Researcher: The target is the flagellar protein FliJ from Eubacteriales, with this sequence: MKLFKFSMQKILDYKEDIQKNESKILKEMKAHHKELTDELDYLIAKYNSYKKRHAQRCIEGIMANQVVVDKSYILSLQNDINIKLNEIRRSEMNIEAQIRKLTKIKTEKASIERLKEKEFTEYEFQEQKENEIFINEFVSNTSQKSS

The starting design is a 71-residue minibinder: FKNLLKYIDLFLNDPDMIGPAEKFLASLQAELKRMEREAGDSGDPEAKKEVKEFKEAVEEFKEKIEELKAA

Structure prediction before any mutation:
């Protein structure tokens, strides 16, 4: 009786380690993406709130210097929003690239795992065949002794 | 597609955001042009599929901006 030993186990283990590391990186990238989208949501909320307050000040009576200050700040928020949008797009490009890398690793690992299953099935077949030969010899020898 | 749909909601209710939206569209169009060139050079079918999907998303975003400008 022999223990099953997969011929490509070291390569399979390596692929598994790489997959785990790249999955951790992807998780970190997704966390960063969420941080960026949360920041964008905050900027949009600030922008909308400030515009509403500016509109109310215009209704109540507003000084010319306050109009300039309000407009300048609104423009700065619009610029911040544009910058954040570009950061989010770049983050998504990085995530897409990382997903493609992981998909390739998973496909390669799956191919090796199928080879492992095939080798194990052949191992089981050889064990069954050896057991059948042993039982047949035992039964034959036992029958001869009783004769 | 997912990110462009989220950003569309940002712009649908505020005509003052047309300027920032057009600036972002221009950056996406520049990126698309670069991606089309790289996919053509490589001939990689997966790269061409990704370019097609991104192009469709950029056109959808452009259409939404045009709708906002018409309102």
């Amino acid at each position: 009786m022999k223990l099953f030993k997969f011929s490509m186990q070291k390569i399979l283990d390596y692929k598994e380690d790489i997959q785990k590391n790249e999955s951790k990186i992807l998780k970190e990238m997704k966390a960063h993406h969420k941080e960026l989208t949360d920041e964008l949501d905050y900027l949009i909320a600030k922008y909308n709130s400030y515009k509403k307050r500016h509109a109310q000040r215009c209704i109540e009576g507003i000084m010319a210097n306050q109009v300039v200050v309000d407009k300048s700040y609104i423009l700065s928020l619009q610029n911040d929003i544009n910058i954040k949008l570009n950061e989010i797009r770049r983050s998504e490009m990085n995530i897409e690239a990382q997903i493609r890398k992981l998909t390739k690793i998973k496909t390669e690992k799956a191919s090796i795992e199928r080879l492992k299953e095939k080798e194990f099935t052949e191992y089981e077949f050889q064990e069954q065949k050896e057991n059948e030969i042993f039982i047949n010899e035992f039964v034959s020898n036992t029958s001869q002794k009783s004769s | 597609f997912k990110n462009l749909l989220k950003y569309i909601d940002l712009f649908l209710n505020d005509p003052d955001m047309i300027g920032p939206a057009e600036k972002f569209l221009a950056s996406l169009q520049a990126e698309l042009k670069r991606m089309e060139r790289e996919a053509g050079d490589s001939g990689d079918p997966e790269a061409k599929k990704e370019v097609k999907e991104f192009k469709e998303a950029v056109e959808e975003f452009k259409e939404k901006i045009e709708e906002l400008k018409a309102a």

How does it sit?

Modeller: All structures and binding effects here are computed predictions, not experimental findings. The binder lies along the target's helices. On its first helix, Y7 meets target L40 and L10 meets target I44. Binder D14, D16 and M17 gather around target Y47 and K51, and the second helix follows the target from Q78 to M93. From the third helix, F54 reaches target R89 and E50 reaches target R100.

Researcher: What does L28N+E31D do? Binder L28 and E31 both rest against target R89, and E31 also forms a salt bridge with it and touches target M93.

Modeller: The predicted effect is negative. N28 still meets R89 and D31 keeps the salt bridge, but position 31 loses its packing. The shorter acid and the polar asparagine probably cover this surface less well.

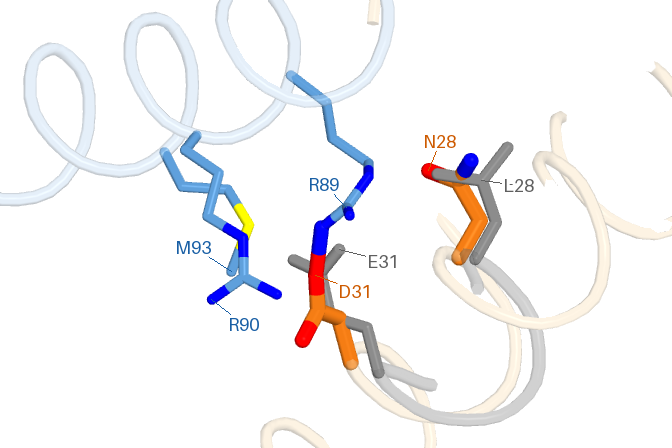
L28N+E31D near target R89, R90 and M93, with old side chains gray, new ones orange and target residues blue. Throughout, dashed lines are the polar contacts of just the one model drawn; some don't hold up in repeat predictions, and the text doesn't count them.

Researcher: And P20I+S27G? Binder P20 touches target Q78 and makes a backbone hydrogen bond with N82, while binder S27 hydrogen-bonds to target N86.

Modeller: This candidate underperforms in silico. I20 lies against Q78 and N82, but both hydrogen bonds go, as do the D16 bond to target Q78 and the F54 contact with target R89. Glycine may also loosen the helix.

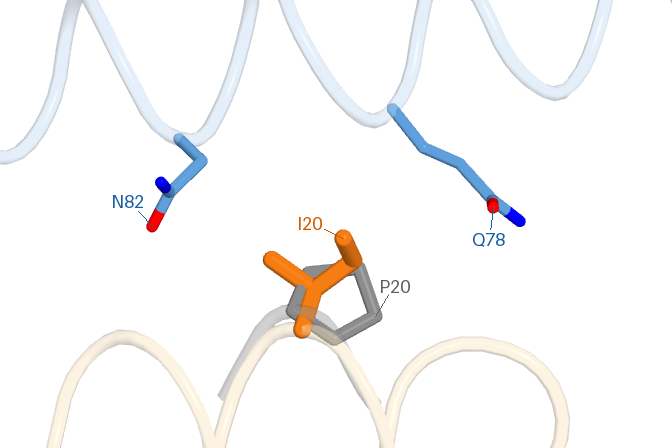
P20I beside target Q78 and N82.

Researcher: What about L10M+R34T? Binder L10 sits against target I44, and R34 only grazes target M93.

Modeller: It brings a predicted gain and becomes the parent, the design that further swaps build on. Neither new residue holds a steady target contact, so direct contacts don't explain it. Binder E50 is no longer close to target E96, which may ease repulsion between the acids.

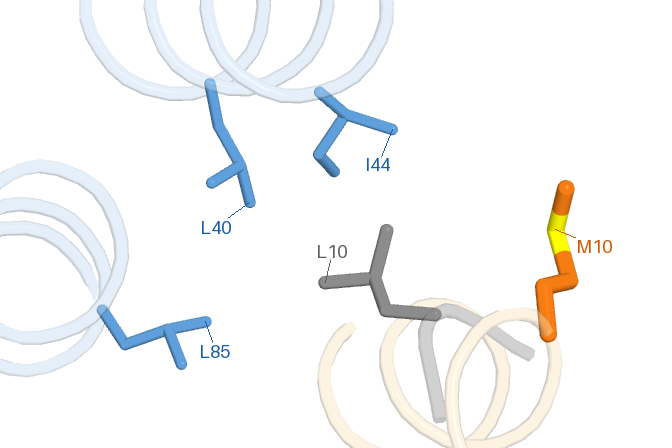
L10M with target L40, I44 and L85.

Researcher: How does L4F+D16P fare? Binder L4 packs against target L85 and I88. D16 pairs with target K51 and has a backbone hydrogen bond with Q78.

Modeller: It is predicted to be harmful. F4 keeps the leucine's partners, but P16 has no stable contact, the pose shifts, and binder D14 loses its bonds to target Y47 and K51. Leaving K51 without either acid is a plausible cost.

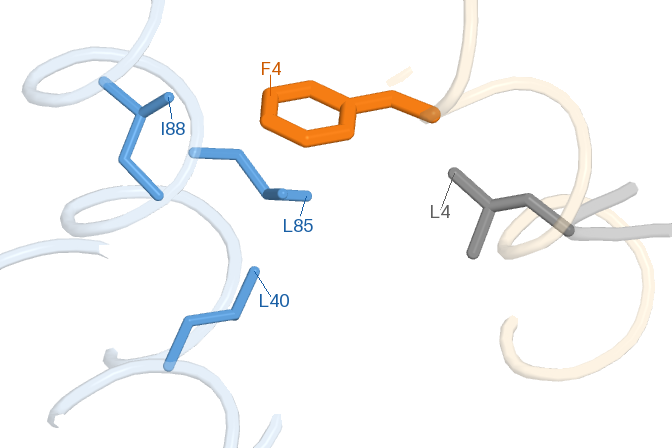
L4F near target L40, L85 and I88, with the old binder laid onto the new pose.

Researcher: Consider F24T+F54E. Binder F24 covers target L85, N86 and R89, and F54 also leans on R89.

Modeller: The predicted loss is large, and the binder cannot be placed with confidence. Replacing two aromatic rings with polar groups likely removes packing against the target, and perhaps within the binder.

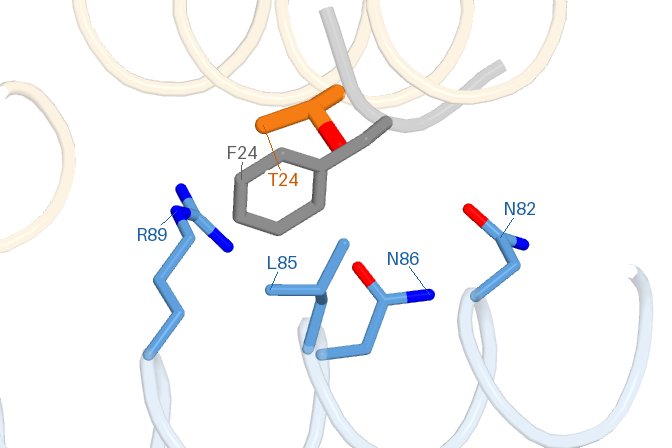
F24T with target N82, L85, N86 and R89.

Researcher: What of L4Y+D14S? Binder L4 meets target L85 and I88, while D14, in the loop, bonds to target Y47 and K51.

Modeller: The predicted effect is strongly negative. Y4 merely brushes target E92, S14 hardly reaches Y47, and binder F24 leaves target R89. Serine lacks the charge for a salt bridge, which may compound the lost leucine packing.

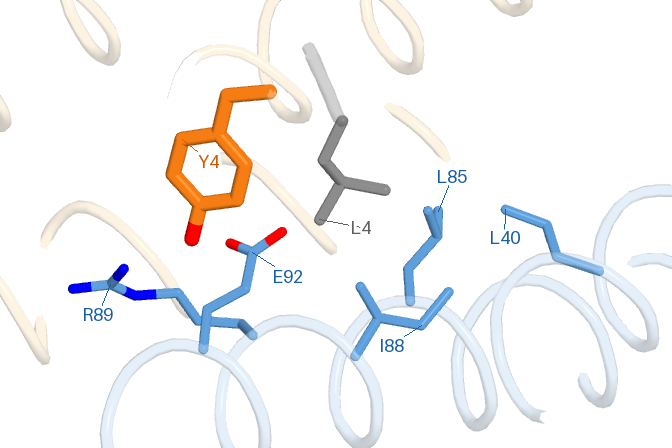
L4Y with target L40, L85, I88, R89 and E92.

Researcher: And L4R+E31K? That changes the same leucine on target L85 and I88, plus the glutamate on target R89 and M93.

Modeller: It underperforms badly in silico. The pose moves, with R4 hydrogen-bonding to target H33 and touching T37, and K31 skimming target E92. Contacts with target L40 and Q78 are lost. Lysine cannot pair with R89, and arginine probably suits the leucine's nonpolar patch poorly.

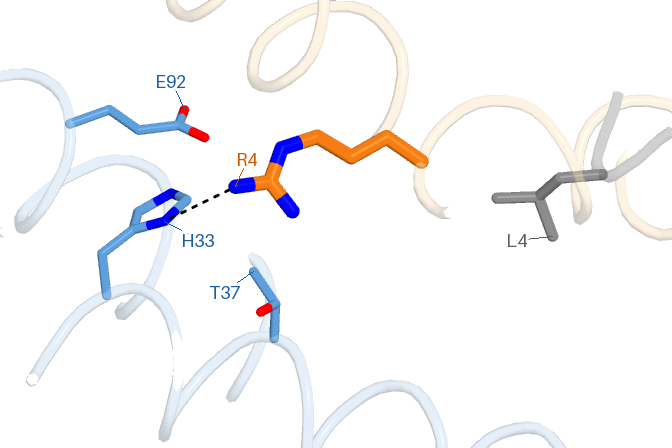
L4R near target H33, T37 and E92, with the old binder laid onto the new pose.

Researcher: What happens with Y7N+F24Y? In the parent, Y7 lies on target L40 and D41, and F24 on target L85, N86 and R89.

Modeller: There is a large predicted loss. N7 makes no lasting contact, Y24 keeps L85 and N86 but loses R89, and binder K23 leaves target N82. Asparagine may be too small to replace the ring, though the added hydroxyl at 24 could also contribute.

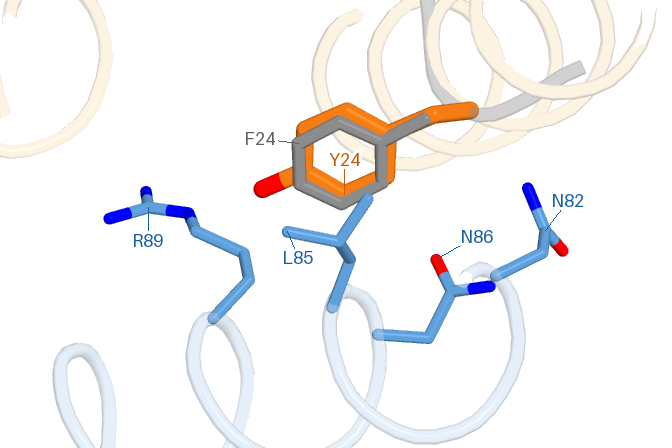
F24Y with target N82, L85, N86 and R89.

Researcher: How about Y7K+D14N? Binder Y7 again starts on target L40 and D41, with D14 bonded to target Y47 and K51.

Modeller: The predicted effect is negative. K7 retains L40 and adds a salt bridge to D41, but N14 only grazes target Y47, N48 and K51. Asparagine is close to aspartate in size, so charge likely matters at 14, although the missing tyrosine ring confounds that reading.

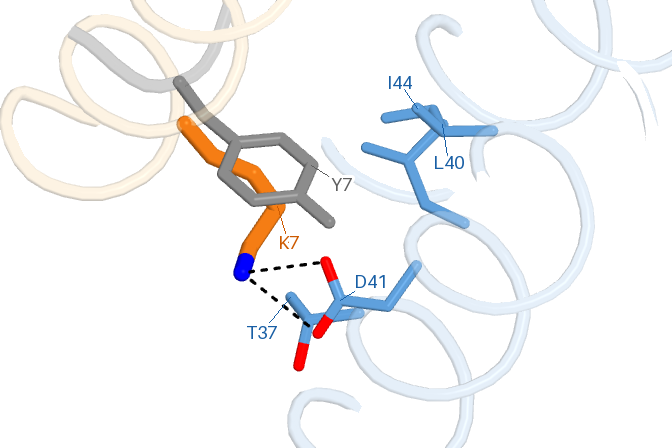
Y7K with target T37, L40, D41 and I44.

Researcher: And L4F+K23L? Binder L4 touches target L85 and I88, and K23 rests on target N82.

Modeller: This pair underperforms the parent in silico. F4 finds no steady partner and L23 scarcely meets N82, although binder F1 gains a backbone bond with target E96 and F11 reaches target L85. The ring may fit the leucine's space poorly.

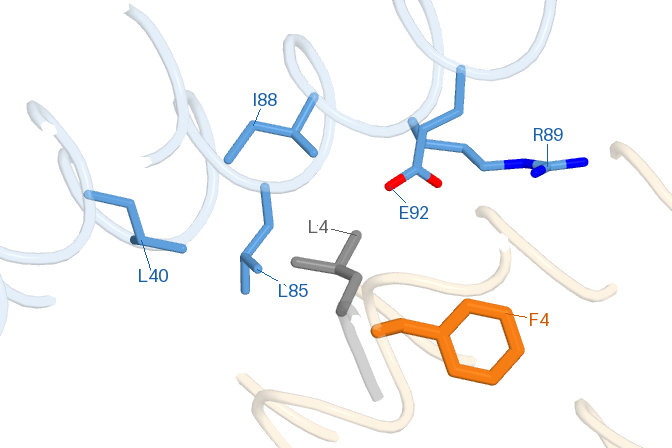
L4F with target L40, L85, I88, R89 and E92.

Researcher: What does Y7F+F24V give? Those are the binder rings on target L40 and D41, and on target L85, N86 and R89, respectively.

Modeller: It is predicted to be very harmful, and no reliable pose emerges. Valine is smaller than phenylalanine and less suited to a helix, a possible cause that cannot be separated from losing the hydroxyl at 7.

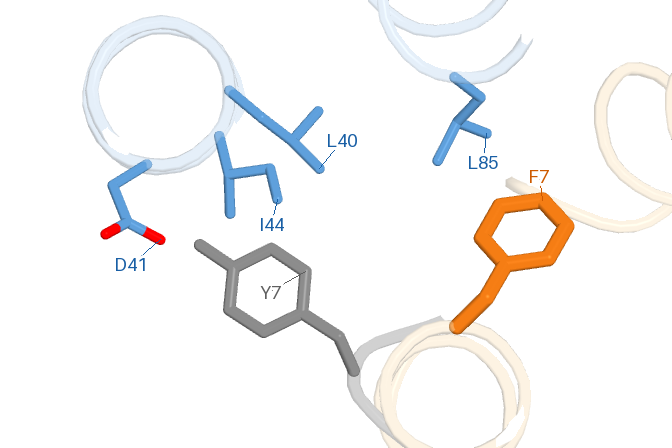
Y7F near target L40, D41, I44 and L85, with the variant laid onto the earlier design's pose.

Researcher: Take D16Q+M17L. Binder D16 bonds to target K51 and Q78, while M17 sits among target Y47, Q78 and I81.

Modeller: A large predicted loss follows, with the binder's placement uncertain. Glutamine removes the charge facing K51, and branched leucine may not fit where flexible methionine does.

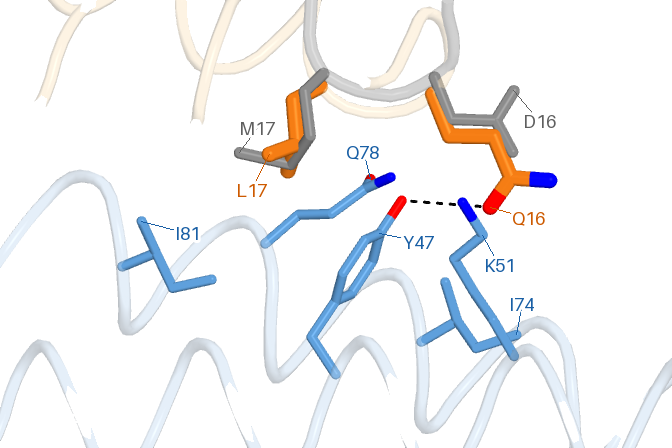
D16Q+M17L with target Y47, K51, I74, Q78 and I81.

Researcher: And F24L+E31D? Both binder residues contact target R89, with F24 also on L85 and N86, and E31 on M93.

Modeller: The predicted effect is strongly negative, leaving no trustworthy pose to inspect. Each swap keeps the chemical class but shrinks the side chain, suggesting that size and reach matter here.

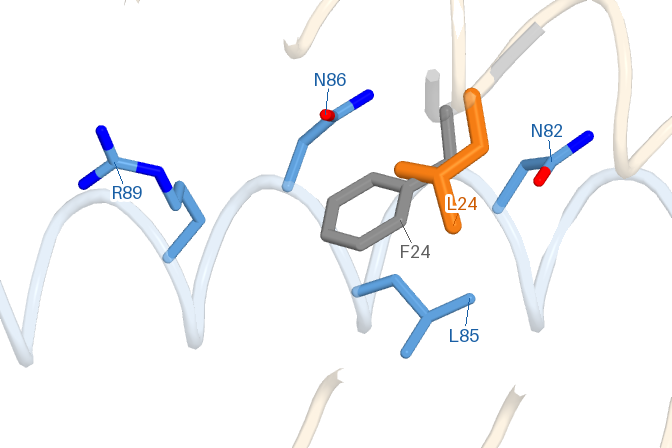
F24L with target N82, L85, N86 and R89.

Researcher: What about M10F+F11L? Binder M10 has no steady target contact, and F11 touches target I44.

Modeller: It outperforms the parent in silico, and both swaps carry forward. F10 packs against target I44, Y47 and I81, and L11 against L85. Binder F1, N3 and Y7 also gain contacts with target E92, H33 and T37, respectively. Moving the ring one position seems to fill the hydrophobic surface between the target helices better, though neither swap is isolated.

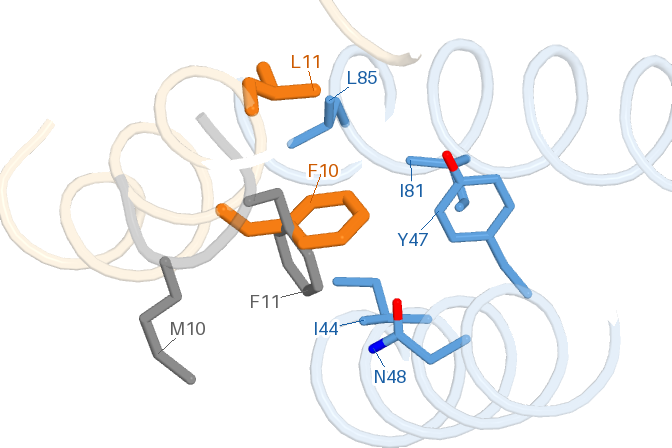
M10F+F11L with target I44, Y47, N48, I81 and L85.

Researcher: On that parent, how does M17H+S27L do? Binder M17 meets target Y47 and Q78, and S27 hydrogen-bonds to target N86.

Modeller: It is predicted to be highly harmful, with no dependable docking arrangement. Histidine is more rigid and polar than methionine, and leucine's side chain cannot make serine's hydrogen bond. Either could be responsible.

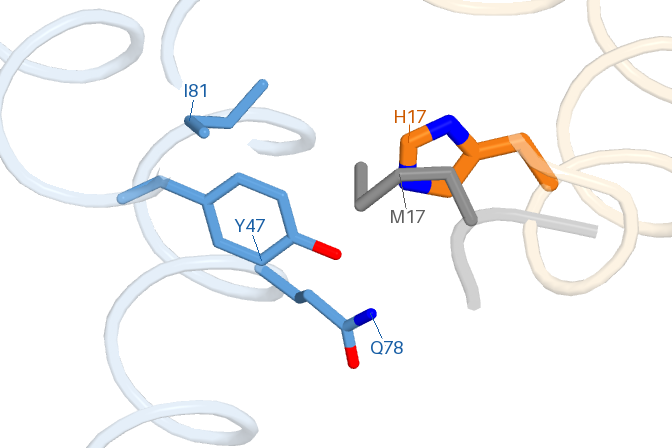
M17H with target Y47, Q78 and I81.

Researcher: And F24Y+F54W? Binder F24 now covers target L85 and N86, while F54 touches target R89.

Modeller: The predicted loss is large. Y24 retains only L85, and W54 has no stable contact. Binder N3 loses target H33, L4 loses target I88 and R89, and E50 again approaches target E96. The bulkier rings may disturb how the binder's helices sit.

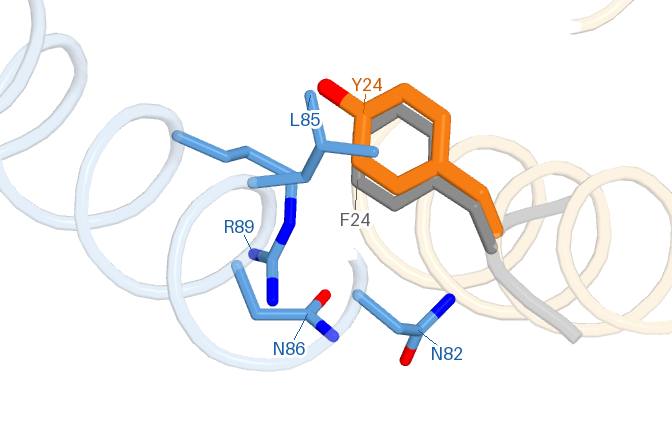
F24Y beside target N82, L85, N86 and R89.

Researcher: What does F1M+L4Y do? Binder F1 has a backbone hydrogen bond with target E92, and L4 now lies against target I88, R89 and E92.

Modeller: It is predicted to be harmless but no real improvement, so the parent stays. M1 touches target H33, E92, I95 and E96, with a backbone bond to E96. Y4 keeps R89 and E92, and both it and binder N3 gain backbone bonds with E92. Losing the I88 contact and the Y7 bond to target T37 may offset those additions.

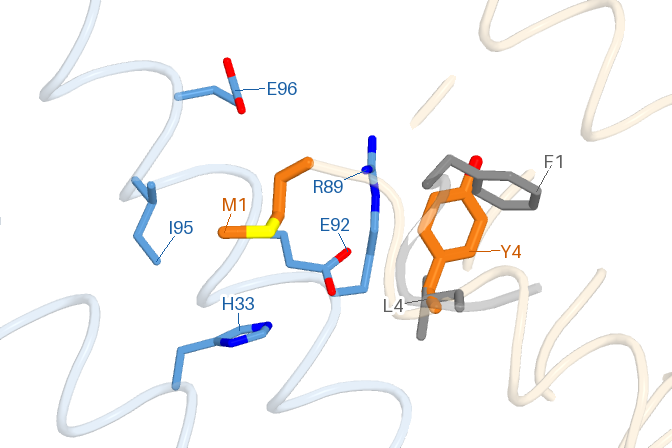
F1M+L4Y near target H33, R89, E92, I95 and E96, with the old binder laid onto the new pose.

Researcher: Which design is best overall?

Modeller: The one carrying L10F+F11L+R34T relative to the start. It shows a large predicted gain over that design and has a confidently modelled interface: FKNLLKYIDFLLNDPDMIGPAEKFLASLQAELKTMEREAGDSGDPEAKKEVKEFKEAVEEFKEKIEELKAA

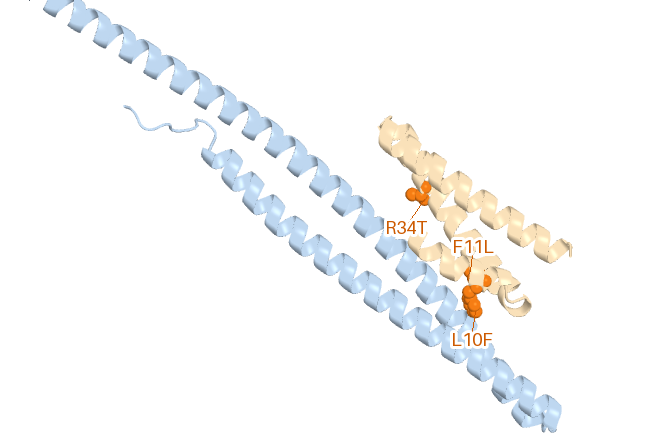
The final complex, with the target pale blue, the binder pale orange and side chains that differ from the start as orange spheres.

Researcher: What does this target want from a binder?

Modeller: The swaps come in pairs, so preferences at single positions are inferences. The predictions favor hydrophobic cover over target I44, Y47, I81 and L85, supplied by binder F10 and L11, with Y7 beside target L40 and D41. They also favor flexible methionine at binder 17 and phenylalanine at 24. Every candidate that replaces either shows a large predicted loss.

Around that core, they favor binder acids D14 and D16 facing target K51, the longer acid E31 against target R89, and the hydrogen bonds of binder P20 and S27 with target N82 and N86. Leucine suits binder position 4, although tyrosine is tolerated alongside M1. The predictions argue against neutralizing, reversing or shortening those acids, trading the ring at 7 for a polar side chain, and either shrinking or enlarging F24.